Target, a glutaredoxin-related protein: MIKIYGMRTCPDCTFVDEQVVNDSRFEVIDIGEHVRNLKAFLKLRDNNPVFDDAKRHGYAGIPCFVLEDGRVTLSPEEVGLQSRDEKAPSCRLDGKGC

Starting binder, a nanobody (VHH): EVQLVESGGGLVQPGGSLRLSCAASGRLDGALIMAWYRQAPGKGRELVAGIYFDGDTDYADSVKGRFTISRDNAKNTLYLQMNSLRPEDTAVYYCAALILELSSSPRRKMLIYYYWGQGTLVTVSS

The site comprised the target's T9 to D12 segment, the stretch from G32 into the helix bearing V35, L38, K39 and R45, and the G58 to I62 loop, with R84 nearby. The binder's CDR2 lay against the helix, while CDR3 paired its backbone with the loop.

Numbering is sequential along each chain rather than by an antibody scheme, and all substitutions were in the binder. Every structure and binding effect was predicted computationally, with no experimental measurements.

## Mutant 1

D56E, R108E and I112L were applied to the starting design. D56 had formed a salt bridge with target K39, and R108 had touched target P11 near the like-charged R84. I112 had contacted target R45 and A60, with a backbone hydrogen bond to G58.

The mutant outperformed the start in silico, and all three substitutions were carried forward. E56 and L112 kept the old contacts, while E108 gained a salt bridge with target R84. Relief of charge repulsion plausibly helped, though it was not tested alone.

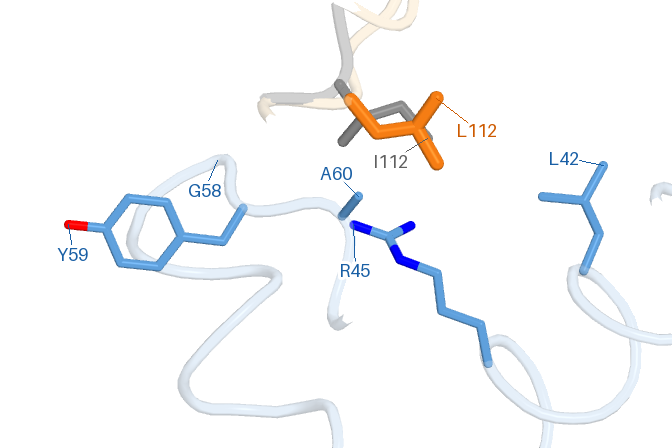
I112L beside target R45, G58 and A60, with the old side chain gray, the new one orange and target residues blue. Only one of the repeated predictions is pictured each time, with dashes for its possible hydrogen bonds; the description keeps to bonds found in a majority of the models.

## Mutant 2

F53V, L98V and R107L came next. F53 had covered target G32, H34, V35 and L38, L98 had touched target L42, and the R107 backbone had hydrogen-bonded to target R84.

The set was predicted to be severely damaging. Neither valine held a steady contact, whereas L107 kept the backbone bond. The shorter side chains probably could not reach the helix's hydrophobic surface.

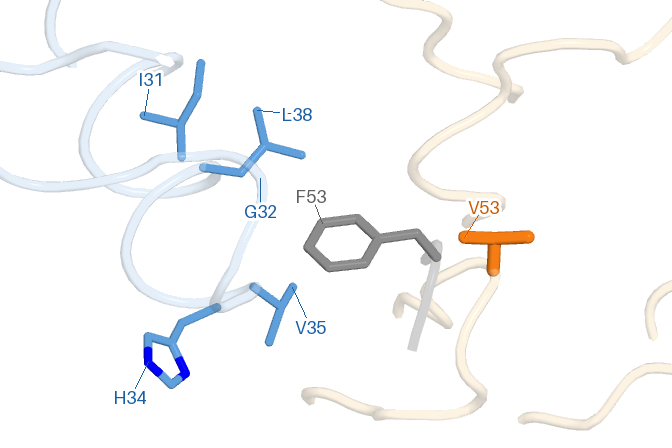
F53V with target G32, H34, V35 and L38.

## Mutant 3

I33M, D58Q and L100E altered residues that had, respectively, grazed target L38 and L42, paired with target K39 and touched target M7.

This was a poorer predicted binder than the best design so far. M33 had no stable partner and Q58 lost the salt bridge. E100 still met target M7, where a carboxylate against a nonpolar side chain was probably costly.

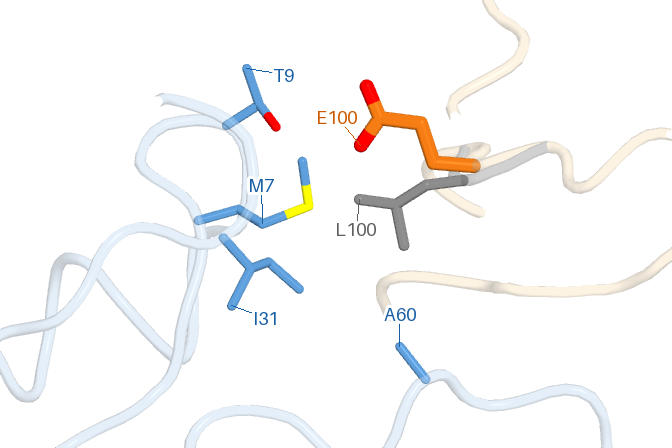
L100E with target M7, T9, I31 and A60.

## Mutant 4

L102F, L111V and L112T all fell in CDR3. The leucines had rested against target P11, Y59 and the R45/A60 pair, respectively.

The mutant underperformed by a wide margin in silico. F102 still met target P11, but V111 only skimmed the loop, and T112 lost target R45 despite an added hydrogen bond to G58. That bond apparently could not replace the lost packing.

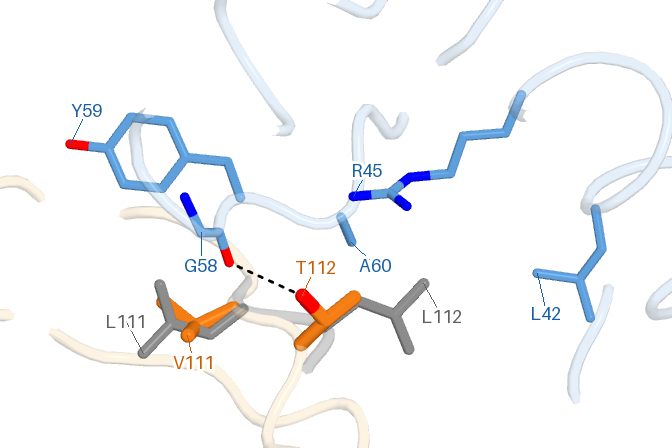
L112T and L111V with target R45, G58, Y59 and A60.

## Mutant 5

F53V, D58S and L112T changed the ring against target V35 and L38, a salt-bridge partner of target K39, and the leucine against target R45 and A60.

Together they were predicted to impair binding greatly. The binder could not be placed reliably, so no new contacts could be read. Weakening CDR2 and CDR3 at once may have left too little anchorage.

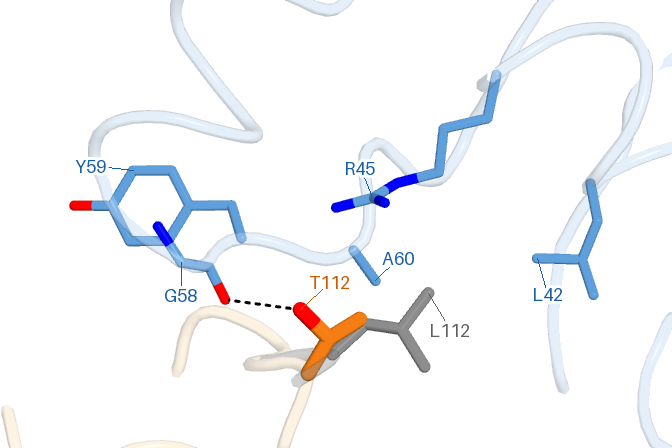
L112T with target L42, R45 and A60.

## Mutant 6

D54F, L100E and L112D replaced residues that had touched target V35, M7 and the R45/A60 pair, respectively.

The result was a far poorer predicted binder, with no trustworthy placement on the target. A likely cause was the cost of stripping water from two acids where leucines had sat.

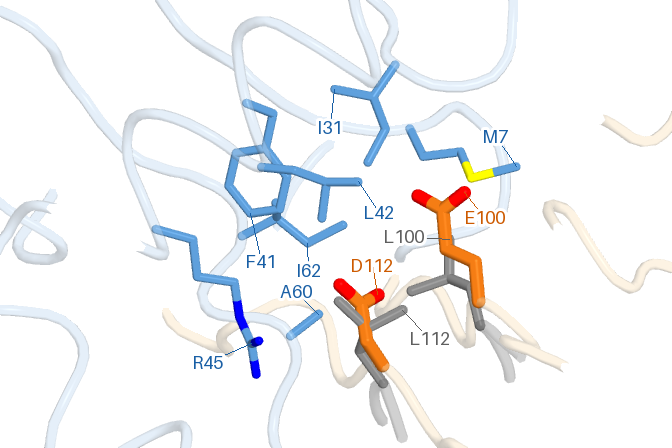
L112D and L100E, laid onto the earlier design's pose, with target M7, R45 and A60.

## Mutant 7

D29S, D54N and E108G were combined. D29 had lacked a steady partner, D54 had touched target V35, and E108 had contacted target P11 and paired with R84.

The substitutions were predicted to be tolerated, without gain, and were not kept. N54 retained target V35, while G108 only brushed P11 and R84. The salt bridge at 108 thus seemed dispensable, although a new one between binder K109 and target D85 may have compensated.

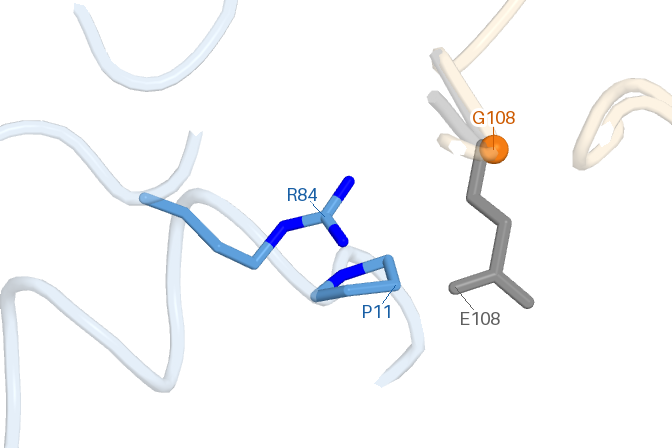
E108G with target P11 and R84.

## Mutant 8

F53L, E108I and Y113L changed the ring at the target helix, the acid paired with target R84, and a tyrosine that had grazed target G58.

In silico, the mutant underperformed heavily. L53 reached only target G32, I108 made a backbone hydrogen bond to target R84, and L113 stayed marginal. Binder Y52 and E56 also lost contacts, suggesting that the ring had helped seat CDR2.

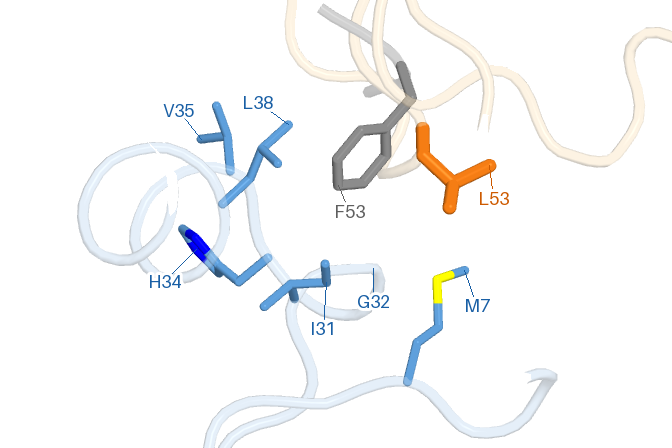
F53L with target G32, H34, V35 and L38.

## Mutant 9

F53M came with M110V and L111M. F53 had spanned the start of the target helix, M110 had lain against target C10 and I62, and L111 against target Y59.

Predicted binding was strongly impaired. V110 and M111 preserved the old contacts, but M53 held only target G32, and binder Y52 and E56 again lost partners. This pointed to the missing ring, without excluding a cost in CDR3.

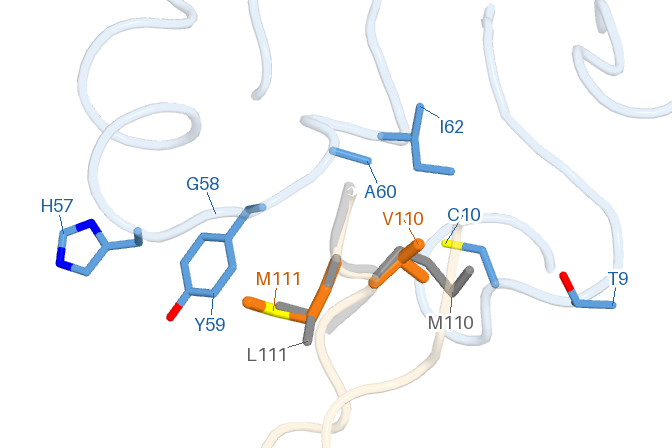
M110V and L111M with target C10, Y59 and I62.

## Mutant 10

The substitutions were D54E, K109Y and L112E. D54 had touched target V35, K109 had paired with target D12 and leaned on Y59, and L112 had met target R45 and A60.

They were predicted to be highly damaging, and no dependable complex emerged. Removing a salt bridge while charging a hydrophobic position could account for this.

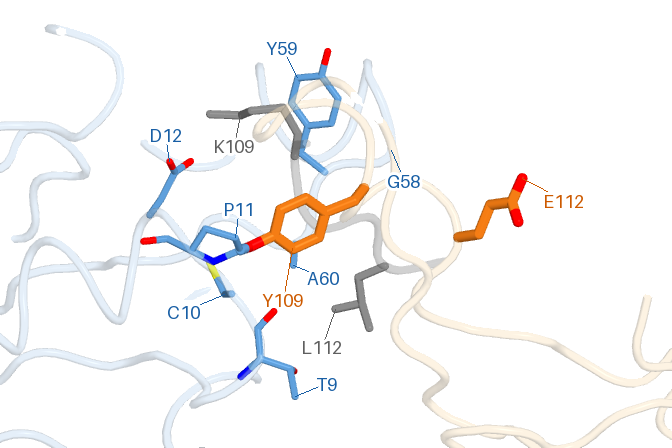
K109Y and L112E with target D12, Y59 and A60.

## Mutant 11

D54M, L100I and L112Y varied the residues facing target V35, M7 and the R45/A60 pair, respectively.

Predicted binding was essentially unchanged, and the best design so far stood. All three kept their contacts, and I100 added target A60. Position 112 evidently had room for an aromatic ring.

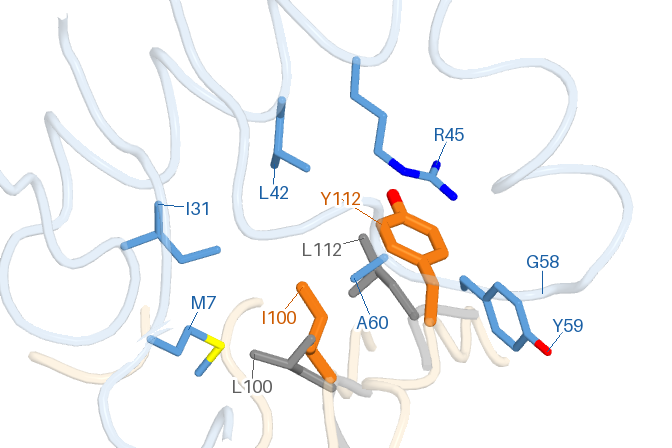
L112Y and L100I with target M7, R45 and A60.

## Mutant 12

D54N, L102R and E108Q were tried together. D54 had touched target V35, while L102 and E108 had both met target P11, with E108 also bridging to R84.

This was a better predicted binder and became the best design so far. The V35 and P11 contacts persisted, Q108 gave up the salt bridge, and R102 hydrogen-bonded to the backbone of target T9. Binder F53 also reached target E33. These additions may have helped, but no substitution was isolated.

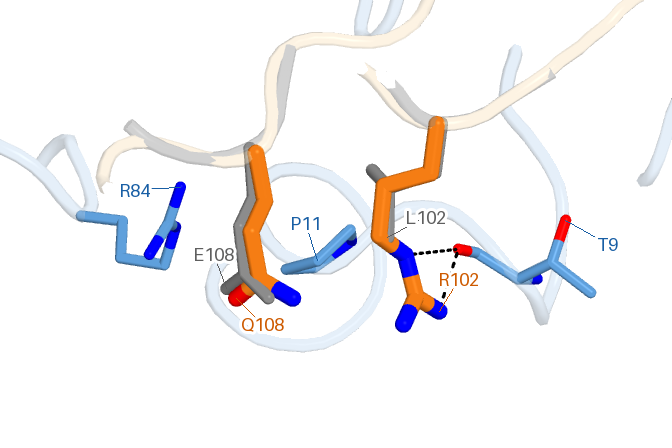
L102R and E108Q with target T9, P11 and R84.

## Mutant 13

Y52F, F53M and L111V followed. Y52 had contacted target V35, L38 and K39, F53 had covered target G32 to V35 plus L38, and L111 had touched target Y59.

The mutant underperformed the best design so far in silico. F52 shifted toward target G32 and H34, M53 met target M7 and G32, and V111 touched target G58 and Y59. Binder E56 lost its salt bridge, consistent with a less favorable seating of CDR2.

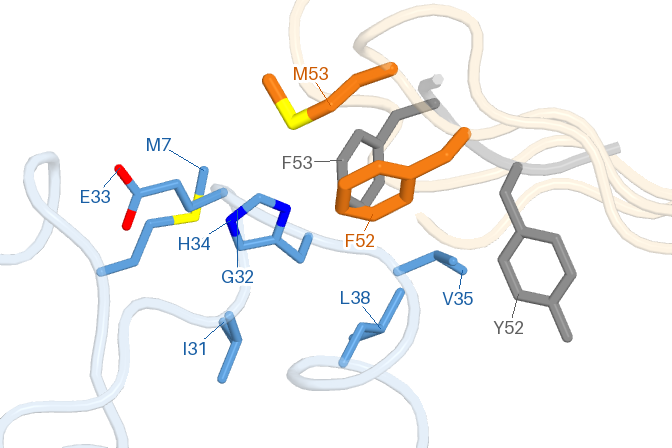
Y52F and F53M with target M7, G32, V35 and L38.

## Mutant 14

F53Y, D58Q and Q108W altered the ring at the target helix, an acid paired with target K39, and a contact with target P11.

The combination was predicted to impair binding. Y53 hydrogen-bonded to the target backbone at I31, G32, H34 and V35, W108 touched target P11 and R84, and Q58 disengaged. The lost salt bridge, or the cost of burying a hydroxyl, may have outweighed the new bonds.

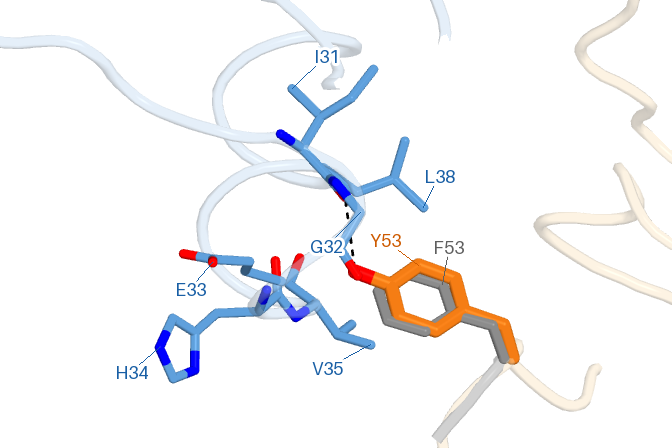
F53Y with target I31, G32, H34 and V35.

## Mutant 15

A31I, E101R and Y113R lay at the periphery. Only Y113 had held a steady contact, with target G58.

The set was predicted to be advantageous and was carried forward. Binder I31 and R101 had no stable partners, R113 merely grazed target H57 and G58, and binder I33 regained target L38. These contacts did not clearly explain the gain.

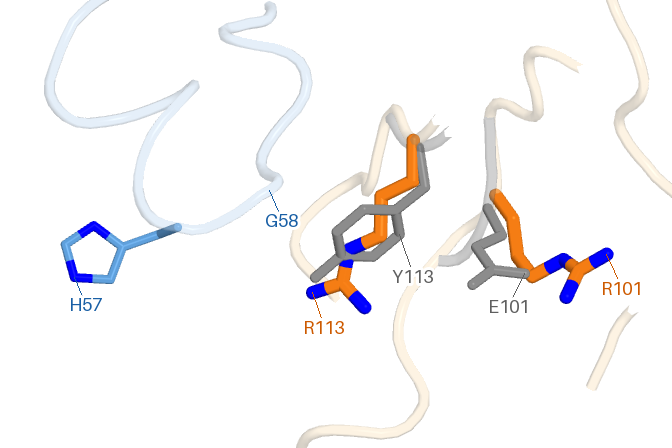
Y113R and E101R with target H57 and G58.

## Mutant 16

R107S, M110F and L112M changed residues whose backbones had bonded to target R84, A60 and G58, respectively. M110 had also touched target T9, C10 and I62, and L112 target R45 and A60.

A poorer predicted binder resulted. The backbone bonds survived, F110 added target P11, and M112 added target F41 and L42. The contacts left the decline unexplained, though a strained fit was possible.

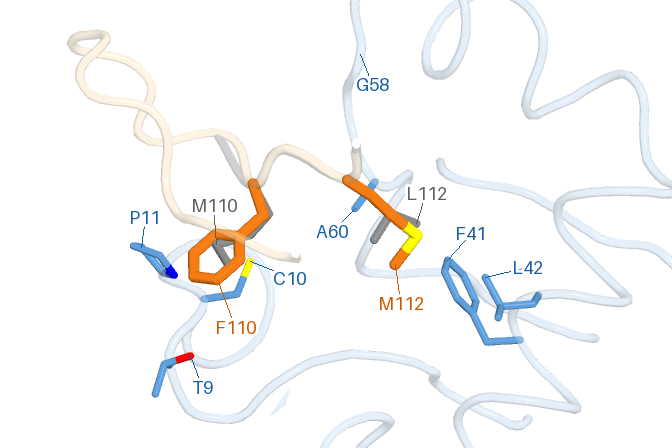
M110F and L112M with target C10, P11, F41 and L42.

## Mutant 17

M110L, L111I and L112M reshaped the hydrophobic run that had faced target T9, C10, I62, Y59, R45 and A60.

These were predicted to be damaging. I111 and M112 kept the old contacts, but L110 lost target T9 and I62. Branched leucine probably fitted that spot less well than flexible methionine.

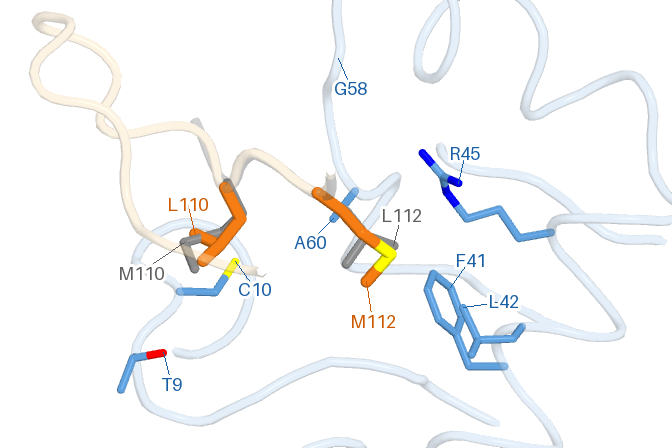
M110L and L112M with target T9, C10, R45 and A60.

## Mutant 18

Y52Q, F53A and R113K replaced both rings against target V35 and L38, along with the arginine near target H57 and G58.

The mutant underperformed in silico. Q52 touched target V35 and hydrogen-bonded to the target backbone at I31 and V35, while A53 and K113 made no lasting contact. Polar bonds seemingly did not make up for aromatic packing.

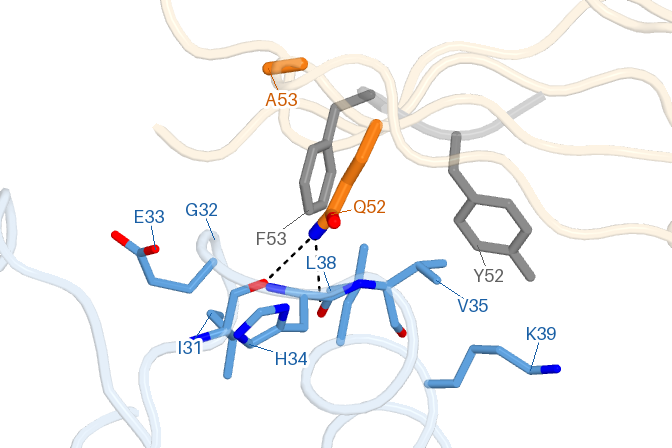
Y52Q and F53A with target I31, V35, L38 and K39.

## Mutant 19

E56S, R107S and L111K were combined. E56 had touched target V35 and paired with K39, the R107 backbone had bonded to target R84, and L111 had rested on target Y59.

The changes were predicted to be tolerated, but brought no gain and were not kept. S56 lost the salt bridge, perhaps cheaply because binder D58 still supplied one. S107 kept the backbone bond, and K111 still met target Y59, probably through its aliphatic stem.

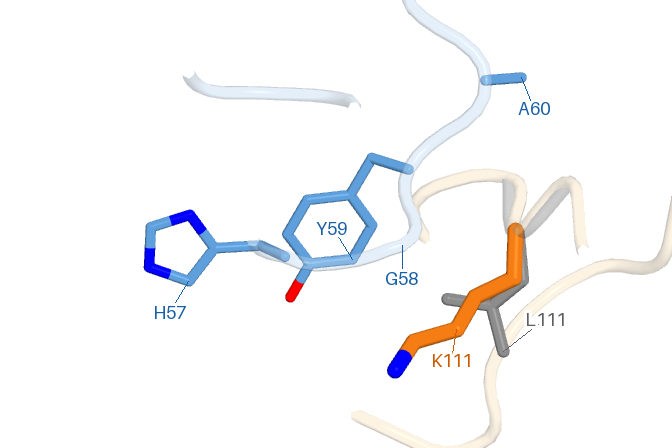
L111K with target G58, Y59 and A60.

## Final design

Mutant 15 was the best overall and a far better predicted binder than the start. It carried A31I, D54N, D56E, E101R, L102R, R108Q, I112L and Y113R.

Final sequence: EVQLVESGGGLVQPGGSLRLSCAASGRLDGILIMAWYRQAPGKGRELVAGIYFNGETDYADSVKGRFTISRDNAKNTLYLQMNSLRPEDTAVYYCAALILRRSSSPRQKMLLRYYWGQGTLVTVSS

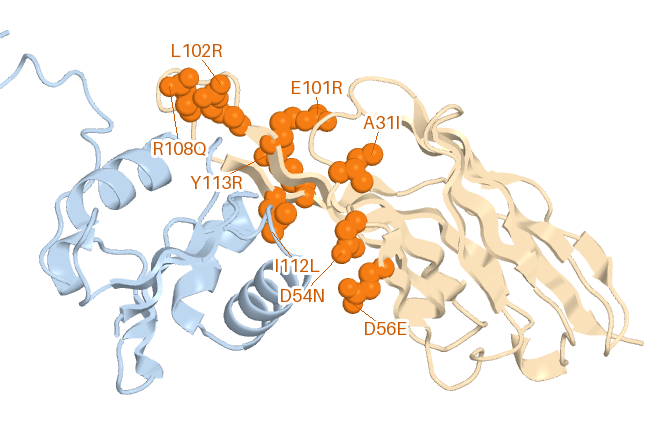
The final complex, with the target pale blue, the binder pale orange and side chains that differ from the start as orange spheres.

## What the predictions favored

Because substitutions always came in groups, these preferences are inferences. In CDR2, the predictions favored binder Y52 and F53 against target V35 and L38. Every mutant that replaced F53 fared worse, even with tyrosine. An acid facing target K39 appeared more important at binder position 58 than at 56.

In CDR3, they favored backbone pairing of binder 110 and 112 with target A60 and G58. Methionine suited 110, beside target C10 and I62, while leucine or tyrosine suited 112. Supporting contacts came from binder L98 on target L42, leucine or isoleucine at 100 on target M7, and binder K109 paired with target D12. Binder 107 and 111 allowed some variation, and 108 did not need a salt bridge.

The predictions argued against shrinking binder F53, neutralizing D58, replacing M110, putting an acid at 100, or putting an acid or threonine at 112. More tentatively, they disfavored a positive charge at binder 108 beside target R84.